# Antibody Fv designs against cell division protein ZapA

Target, gammaproteobacterial ZapA: MSDSSMNVHVTIMDKDYQIACPPSEREALHRAAEELDDRMRVIRSSGNVIGLERIAVMTALNLCYELQQTKGHGQNSSKASTEALQRMMEKLGSALSED

Starting Fv, its heavy (H:) and light (L:) chains each numbered sequentially: VH: EVQLQESGPSLVKPSQTLSLTCSVTGDSITRRRQSWIRKFPGNKLEYMGYIDDEGDTGYHPSLKSRISITRDTSKNQHYLQLSSVTTEDTATYYCANDRMEYWGEGTLVTVSA VL: DIVLTQSPATLSVTPGDSVSLSCRASQSVSDYIHWYQQKSHESPRLLIKYTDISVSGIPSRFSGSGSGTDFTLSINSVETEDFGMYFCQQSKSSLVTFGGGTKLEIK

Here is the predicted structure of the unmutated complex.
Amino acid sequence: MSDSSMNVHVTIMDKDYQIACPPSEREALHRAAEELDDRMRVIRSSGNVIGLERIAVMTALNLCYELQQTKGHGQNSSKASTEALQRMMEKLGSALSED
Amino acid sequence: EVQLQESGPSLVKPSQTLSLTCSVTGDSITRRRQSWIRKFPGNKLEYMGYIDDEGDTGYHPSLKSRISITRDTSKNQHYLQLSSVTTEDTATYYCANDRMEYWGEGTLVTVSA
Amino acid sequence: DIVLTQSPATLSVTPGDSVSLSCRASQSVSDYIHWYQQKSHESPRLLIKYTDISVSGIPSRFSGSGSGTDFTLSINSVETEDFGMYFCQQSKSSLVTFGGGTKLEIK
């Protein structure tokens, strides 16, 4: 019997989202939503990024950076690459924290 | 590794204000909602209310006129005040984190003349 | 106000029995039901979150099921350390509520 999609409710930053999800993936979705919420709250607690959209963008950028690090395709670029990305994230964070 | 600990007086007289402190280690209270829950004699649990990571509060409707939850972020503590207590407020009081995965040990508060 | 009704209020069993504890919500809570165990002189302990997701370190004899308004905590082959109170809790509303509890006691 195939998994048909169902609507699963997740809460991220106190907002409710309905996500279409096969029943077999419901647990993974809840774990992912909790992790995303945790990461977004760390960003918000820094006080450097204001607004849900900006917090979400910074969180996503950090996740993309982590994904690149785990794929191993960028492992040869070491401190210099990491520092450049860090500077870009700082510039983006400053731009996003404007009114 | 999050730990919570309640503290405050164990005996309060009727009509007084019950005041409790929750001390949190292992996480910042500015990142997560913090909650107060109480357990009555007879093993009934009541969610009393919360203070969220931005300092906004939400309270159980039956307590709304008497309850105040505040915090001191520099001490990583949050506080429960419940005014005009009666013997029906006798309970064990707990603080817990936002998903209630971590609870304090609880503190029994008896309201008695 | 979402009311959670737990039944039975008391469940008397012999170690080794398998049991089911019921939690019924006054309105749909999706899968936002969580289960807690509380033994005498201890704080509540989270067992199951989001209906059927086991918390790390919880024995596999505990499992959850249900959806919408009807939820069940199952304990397969009760052990002596399992006796105590069991509560369901909903988090669909920002005003979290608990069920009235089921006391699991030795027969």
């Amino acid at each position: 019997m195939s998994d048909s999609s169902m609507n699963v409710h997740v809460t991220i930053m106190d907002k409710d989202y309905q996500i279409a999800c096969p029943p077999s993936e419901r647990e993974a979705l809840h774990r992912a939503a909790e992790e995303l919420d945790d990461r977004m709250r760390v960003i918000r607690s820094s006080g450097n990024v204001i607004g849900l959209e900006r917090i979400a963008v910074m969180t996503a950028l950090n996740l993309c950076y982590e994904l690149q690090q785990t794929k191993g395709h960028g492992q040869n670029s070491s401190k210099a690459s990491t520092e450049a990305l860090q500077r870009m994230m700082e510039k983006l964070g400053s731009a996003l924290s404007e009114d | 590794e999050v730990q919570l600990q309640e503290s405050g007086p164990s005996l309060v007289k009727p009509s007084q204000t019950l005041s409790l402190t929750c001390s949190v280690t292992g996480d910042s209270i500015t990142r997560r909602r913090q909650s107060w829950i109480r357990k009555f004699p007879g093993n009934k649990l009541e969610y009393m209310g919360y203070i969220d990571d931005e300092g906004d509060t939400g309270y159980h409707p039956s307590l709304k006129s008497r309850i105040s939850i505040t915090r001191d972020t520099s001490k990583n503590q949050h506080y429960l005040q419940l005014s005009s207590v009666t013997t029906e407020d006798t309970a064990t009081y707990y603080c817990a984190n936002d998903r209630m995965e971590y609870w304090g040990e609880g503190t029994l508060v008896t309201v008695s003349a | 106000d979402i009311v959670l009704t737990q039944s039975p209020a008391t469940l008397s069993v012999t170690p080794g029995d398998s049991v089911s504890l019921s939690c019924r919500a006054s309105q749909s809570v999706s899968d936002y039901i969580h289960w807690y165990q509380q033994k005498s002189h201890e704080s509540p302990r989270l067992l199951i979150k989001y209906t059927d997701i086991s918390v790390s370190g919880i024995p596999s004899r505990f499992s959850g099921s249900g959806s919408g308004t009807d939820f069940t905590l199952s304990i397969n082959s009760v052990e002596t350390e399992d006796f105590g109170m069991y509560f369901c809790q909903q988090s669909k509303s920002s005003l979290v509520t608990f069920g009235g509890g089921t006391k699991l006691e030795i027969k």

Nothing was measured in a lab; every structure and effect here is a computer prediction.

## Trial 1: H:R31L and L:Y32F

H:Arg31 in CDR-H1 only grazed ZapA's Arg41, Val42 and Ser45. L:Tyr32 in CDR-L1 lay along the target's His9–Thr11 strand and hydrogen-bonded to it. With both edits swapped in, the Fv ended up a stronger predicted binder and became the parent sequence.

H:Leu31 settled against Val42, while L:Phe32 kept the His9 contact without the hydrogen bonds. Leucine plausibly suited a nonpolar spot beside a positive target residue better than arginine had, though neither edit was tested alone.

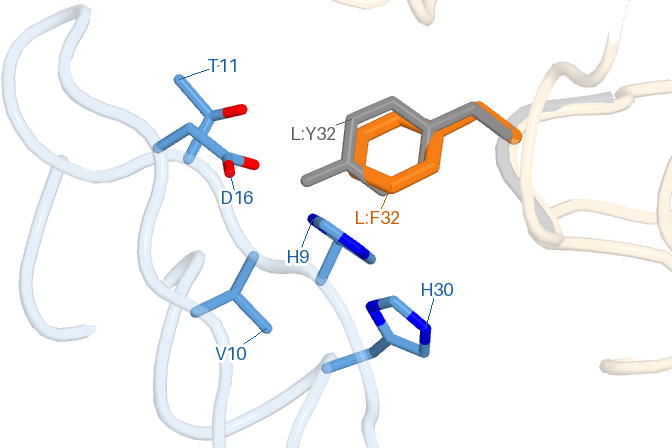
L:Y32F near ZapA His9, Val10 and Thr11, with the old side chain gray, the new one orange and target residues blue. In every panel, a dashed line is a polar contact in that particular model; the text follows the consensus of the predictions, so the two can differ.

## Trial 2: H:D53S and H:E54Q

In CDR-H2, H:Asp53 formed salt bridges with ZapA Arg41 and Arg44, and H:Glu54 paired with Arg44. The bottom line was much poorer predicted binding, so the parent sequence stayed.

H:Ser53 managed a hydrogen bond to Arg44, and H:Gln54 hardly reached it. Removing both negative charges probably left the target's arginines short of partners.

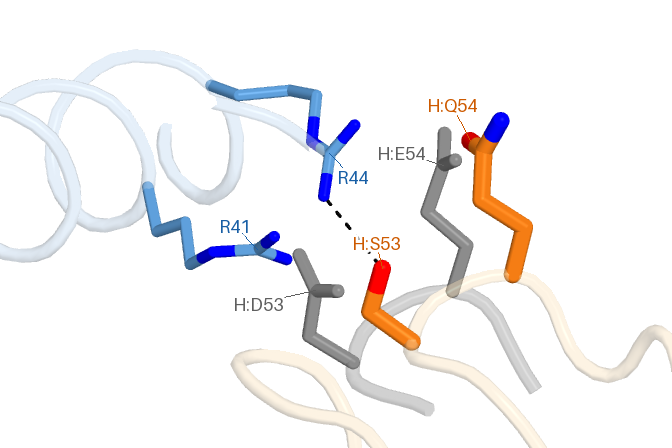
H:D53S and H:E54Q beside ZapA Arg41 and Arg44.

## Trial 3: L:Y50I and L:I53T

In CDR-L2, L:Tyr50 rested on ZapA's helical His30 and Glu34, hydrogen-bonding to Glu34 and, through backbone, to Arg26. L:Ile53 covered Glu27 and His30. Checked in silico, the pair looked like a major downgrade and was dropped.

No reliable binding arrangement emerged, so new contacts could not be read. Isoleucine lacks tyrosine's flat ring and hydroxyl, and threonine is less hydrophobic than isoleucine; either change could have loosened the hold on this helix.

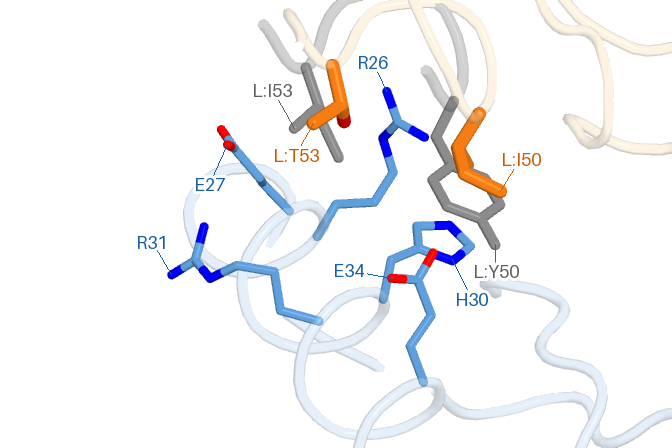
L:Y50I and L:I53T with ZapA Arg26, Glu27, His30 and Glu34.

## Trial 4: L:Y50S and L:I53V

The same tyrosine and isoleucine, which shared ZapA His30, were both shortened. Following these edits, the modelled complex was far less stable, and the parent sequence was kept.

L:Val53 preserved the isoleucine's contacts. L:Ser50 still reached Arg26 and His30 but not Glu34, which also lost its salt bridge to H:Arg99. This pointed toward the tyrosine, whose length had placed a hydroxyl where serine's could not reach.

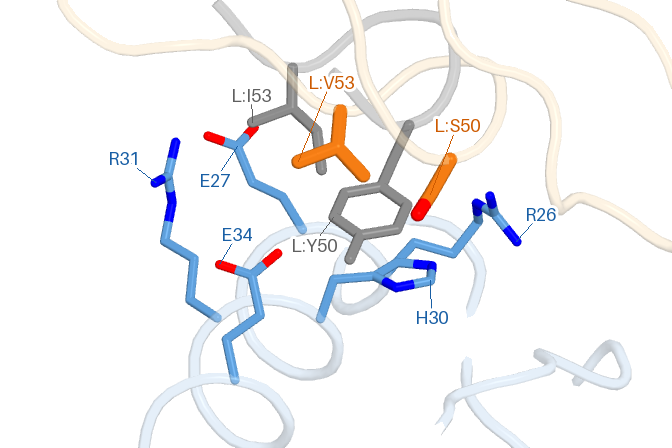
L:Y50S and L:I53V with ZapA Glu27, His30 and Glu34.

## Trial 5: H:R99G and L:S30N

H:Arg99 in CDR-H3 formed salt bridges with ZapA Glu34, Asp37 and Asp38 and hydrogen-bonded to the Glu34 backbone. L:Ser30 brushed His9. These swaps left a much weaker predicted binder, which was discarded.

Its position on ZapA was too uncertain to interpret. The likelier cause was the glycine, which removed a long, positive side chain from an acidic helix face and could also have loosened the loop.

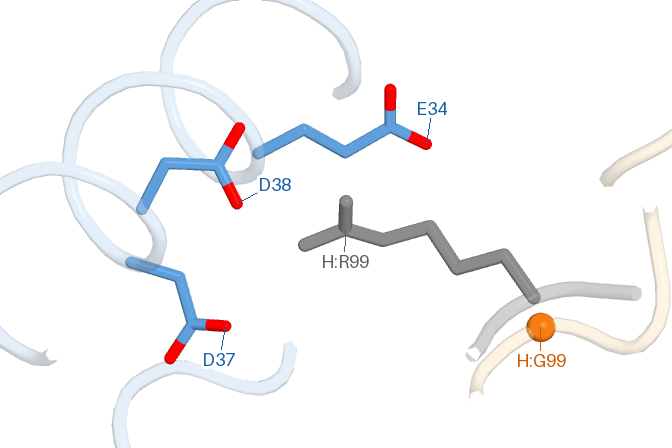
H:R99G facing ZapA Glu34, Asp37 and Asp38.

## Trial 6: H:T30V and L:Y50G

H:Thr30 in CDR-H1 had no consistent target contact, while L:Tyr50 spanned ZapA His30 and Glu34. The verdict was far poorer predicted binding, and neither edit was kept.

The Fv found no dependable placement. With L:Ile53 intact this time, suspicion fell more firmly on the missing tyrosine, although the valine could have contributed.

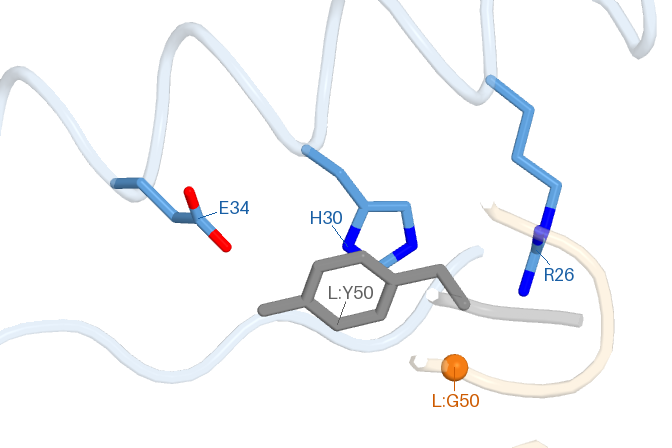
L:Y50G with ZapA Arg26, His30 and Glu34.

## Trial 7: H:R33K and L:D52N

H:Arg33 in CDR-H1 lightly touched ZapA's loop residue Asp14, and L:Asp52 in CDR-L2 formed a salt bridge with Arg26. In silico, the pair looked like a wash, so the parent sequence stood.

H:Lys33 made no lasting contact, while L:Asn52 hydrogen-bonded to Arg26. A neutral partner apparently sufficed there, perhaps because L:Asp31 still supplied a negative charge.

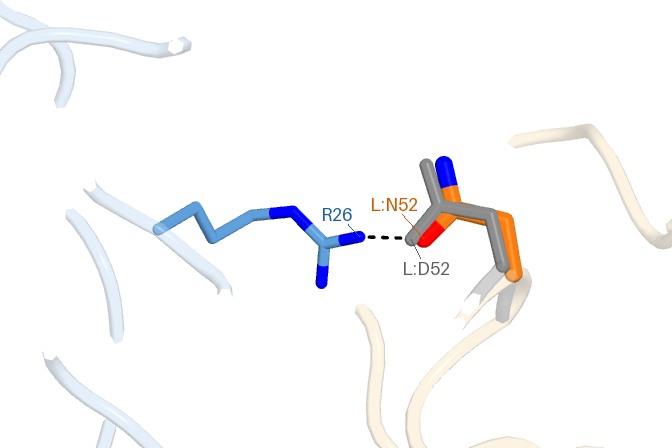
L:D52N beside ZapA Arg26.

## Trial 8: H:D53E and H:M100L

H:Asp53 bridged ZapA Arg41 and Arg44, whereas H:Met100 in CDR-H3 made no regular target contact. Afterward, the complex was predicted to be about equally stable, and the edits were not adopted.

H:Glu53 kept the salt bridges and leaned on Arg44, but approached the target's negative Asp14, and H:Glu54 lost its hold on Arg44. The longer acid seemed merely to redistribute contacts. H:Leu100 stayed out of the interface.

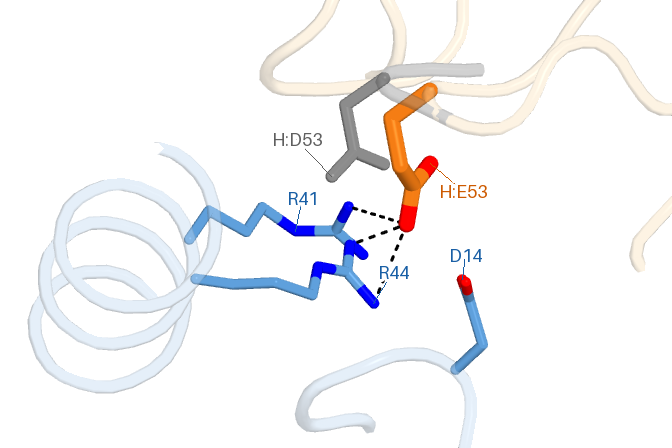
H:D53E among ZapA Asp14, Arg41 and Arg44.

## Trial 9: L:Y50T and L:I53A

L:Tyr50 and L:Ile53 together covered the ZapA helix from Arg26 to Glu34. With threonine and alanine in their places, the Fv came out a far weaker binder in the prediction and was set aside.

No trustworthy complex was obtained. Threonine's hydroxyl sits close to the backbone, so it probably could not stand in for tyrosine's, and alanine offered little surface to the helix.

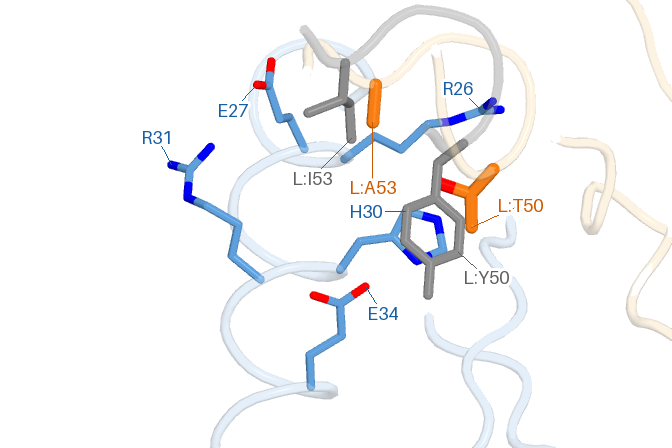
L:Y50T and L:I53A with ZapA Arg26, Glu27, His30 and Glu34.

## Trial 10: H:L31T and H:E54I

H:Leu31 touched ZapA Val42, and H:Glu54 lay against Arg44 in a salt bridge. The upshot was improved predicted binding, making this the new parent sequence.

H:Thr31 retained the Val42 contact, H:Ile54 rested on Arg44, and H:Arg33 gained a salt bridge with Asp14. An arginine's aliphatic stem can accept a hydrophobic neighbour, and, unlike in trial 2, H:Asp53 remained to balance its charge. Either edit could have driven the gain.

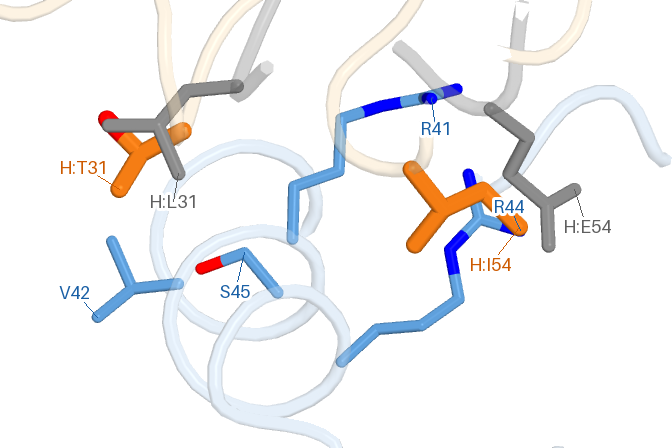
H:L31T and H:E54I near ZapA Arg41, Val42 and Arg44.

## Trial 11: H:T31F and L:D31T

H:Thr31 sat against ZapA Val42. L:Asp31 in CDR-L1 formed a salt bridge with Arg26 and a hydrogen bond with His30. The computed result looked like a downgrade, so the parent sequence held.

H:Phe31 still met Val42, but L:Thr31 only skimmed Arg26. Losing the aspartate's polar interactions was the more evident explanation, though the ring's bulk could not be excluded.

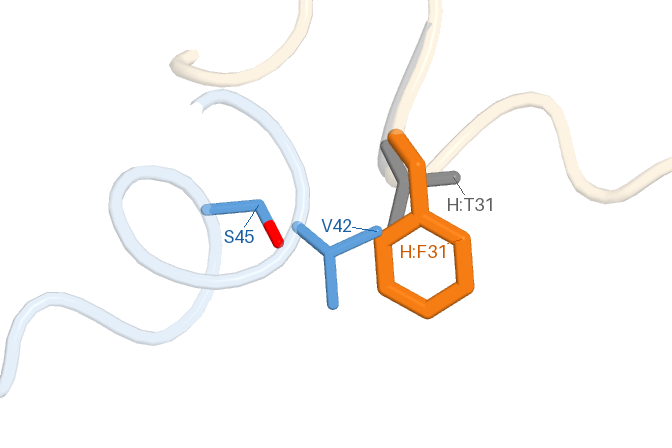
H:T31F near ZapA Val42 and Ser45.

## Trial 12: H:T30G and H:D98F

H:Thr30 now grazed ZapA Ser45, and H:Asp98 in CDR-H3 sat near the like-charged Asp38. Following the edits, predicted stability was essentially unchanged, and neither was carried forward.

H:Gly30 remained marginal, and H:Phe98 only brushed Asp37. Removing a repulsion brought no net benefit, perhaps because it was mild or because the ring found little to engage.

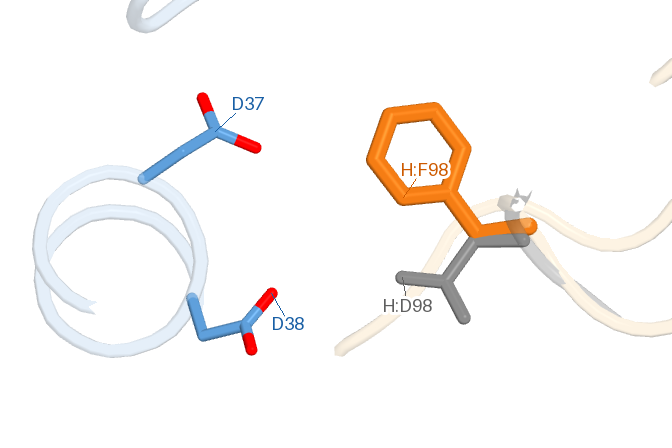
H:D98F near ZapA Asp37 and Asp38.

## Trial 13: H:I54E and L:K92H

H:Ile54 rested on ZapA Arg44. L:Lys92 in CDR-L3 hydrogen-bonded to His9 and formed a salt bridge with Asp16. Swapping in these edits gave a weaker predicted binder, which was rejected.

H:Glu54 recovered its salt bridge with Arg44, while the shorter, mostly neutral L:His92 fell out of contact. The decline could reflect the lost lysine, a preference for isoleucine at H:54, or both.

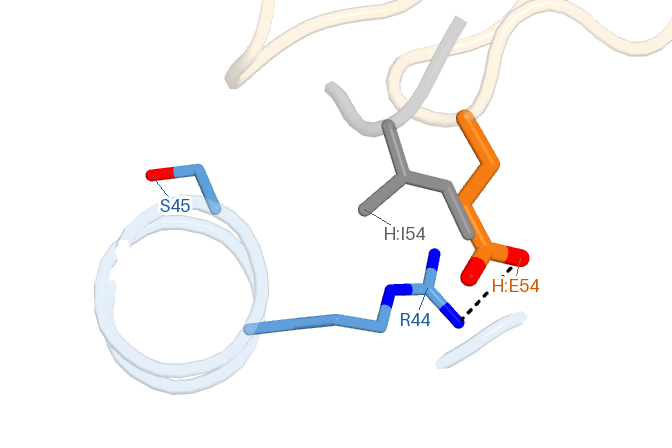
H:I54E beside ZapA Arg44 and Ser45.

## Trial 14: H:T30A and L:S30Y

H:Thr30 lay at the fringe near ZapA Ser45, and L:Ser30 now sat against His9. The bottom line was better predicted binding, and this design became the parent sequence.

H:Ala30 stayed peripheral, while L:Tyr30 lay against His9, plausibly covering more of it than serine could. That reading was tentative because the edits came together. L:Lys92 lost its salt bridge with Asp16, suggesting that this pairing was dispensable.

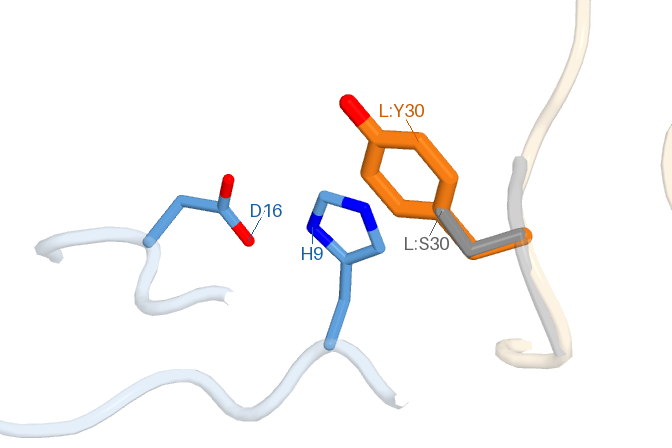
L:S30Y near ZapA His9 and Asp16.

## Trial 15: H:D53E and L:D52F

H:Asp53 paired with ZapA Arg41 and Arg44, and L:Asp52 with Arg26. Checked computationally, the edits looked roughly neutral, and the parent sequence was retained.

H:Glu53 again preserved the salt bridges and also reached Ser45. L:Phe52 lay across Arg26 and Glu27, while L:Tyr50 lost its backbone hydrogen bond to Arg26. The ring's added surface may have offset the missing polar interactions.

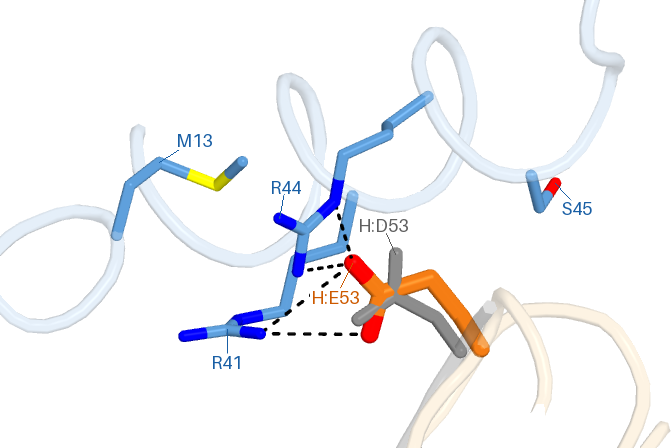
H:D53E with ZapA Arg41, Arg44 and Ser45.

## Trial 16: L:D31I and L:S94T

L:Asp31 engaged ZapA Arg26 and His30, while L:Ser94 in CDR-L3 scarcely met Asp14. Following these edits, the modelled complex was less stable, and they were dropped.

L:Thr94 made closer contact with Asp14, but L:Ile31 only grazed His9 and His30, and the L:Tyr50 bond to Arg26 disappeared. As in trial 11, the decline accompanied loss of the aspartate, which suggested that its charge and hydrogen bonding mattered.

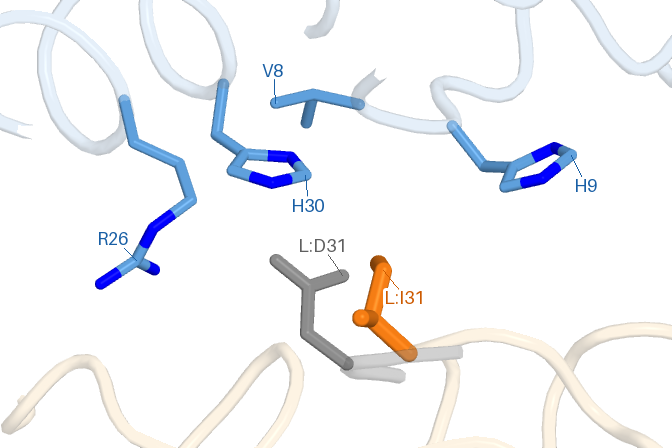
L:D31I near ZapA His9, Arg26 and His30.

## The final design

The best design came from trial 14 and carried H:T30A, H:R31T, H:E54I, L:S30Y and L:Y32F. It was predicted to bind far better than the starting Fv, with a confidently modelled interface.

Final sequence: VH: EVQLQESGPSLVKPSQTLSLTCSVTGDSIATRRQSWIRKFPGNKLEYMGYIDDIGDTGYHPSLKSRISITRDTSKNQHYLQLSSVTTEDTATYYCANDRMEYWGEGTLVTVSA VL: DIVLTQSPATLSVTPGDSVSLSCRASQSVYDFIHWYQQKSHESPRLLIKYTDISVSGIPSRFSGSGSGTDFTLSINSVETEDFGMYFCQQSKSSLVTFGGGTKLEIK

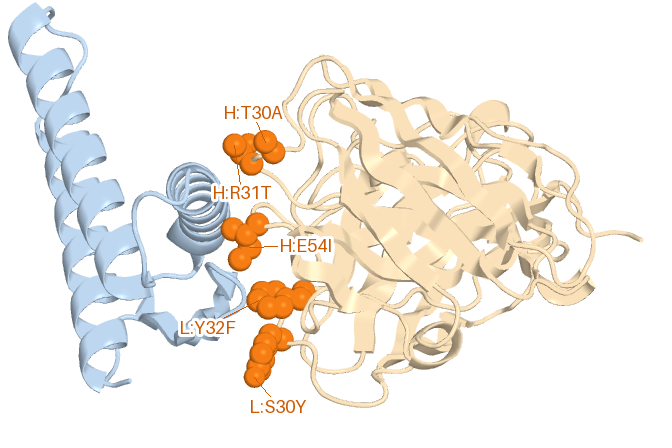
The final complex, with ZapA pale blue, the Fv pale orange and side chains that differ from the start as orange spheres.

## What ZapA wants from a binder

Every trial paired edits, so these preferences are inferred. The predictions favored matching the charges along ZapA's helix: an acid at L:31 for Arg26 and His30, arginine at H:99 for Glu34, Asp37 and Asp38, and aspartate or glutamate at H:53 for Arg41 and Arg44. They also consistently favored tyrosine at L:50, across His30 and Glu34.

Around that core, the better designs had uncharged contacts: threonine or leucine at H:31 against Val42, isoleucine at H:54 against Arg44, and aromatic rings at L:30 and L:32 against His9. L:52 and H:98 appeared tolerant of change.

The predictions argued most strongly against shrinking L:Tyr50, removing H:Arg99 or neutralizing H:53 and H:54 together. They also disfavored replacing L:Asp31 with an uncharged residue and, less clearly, giving up L:Lys92.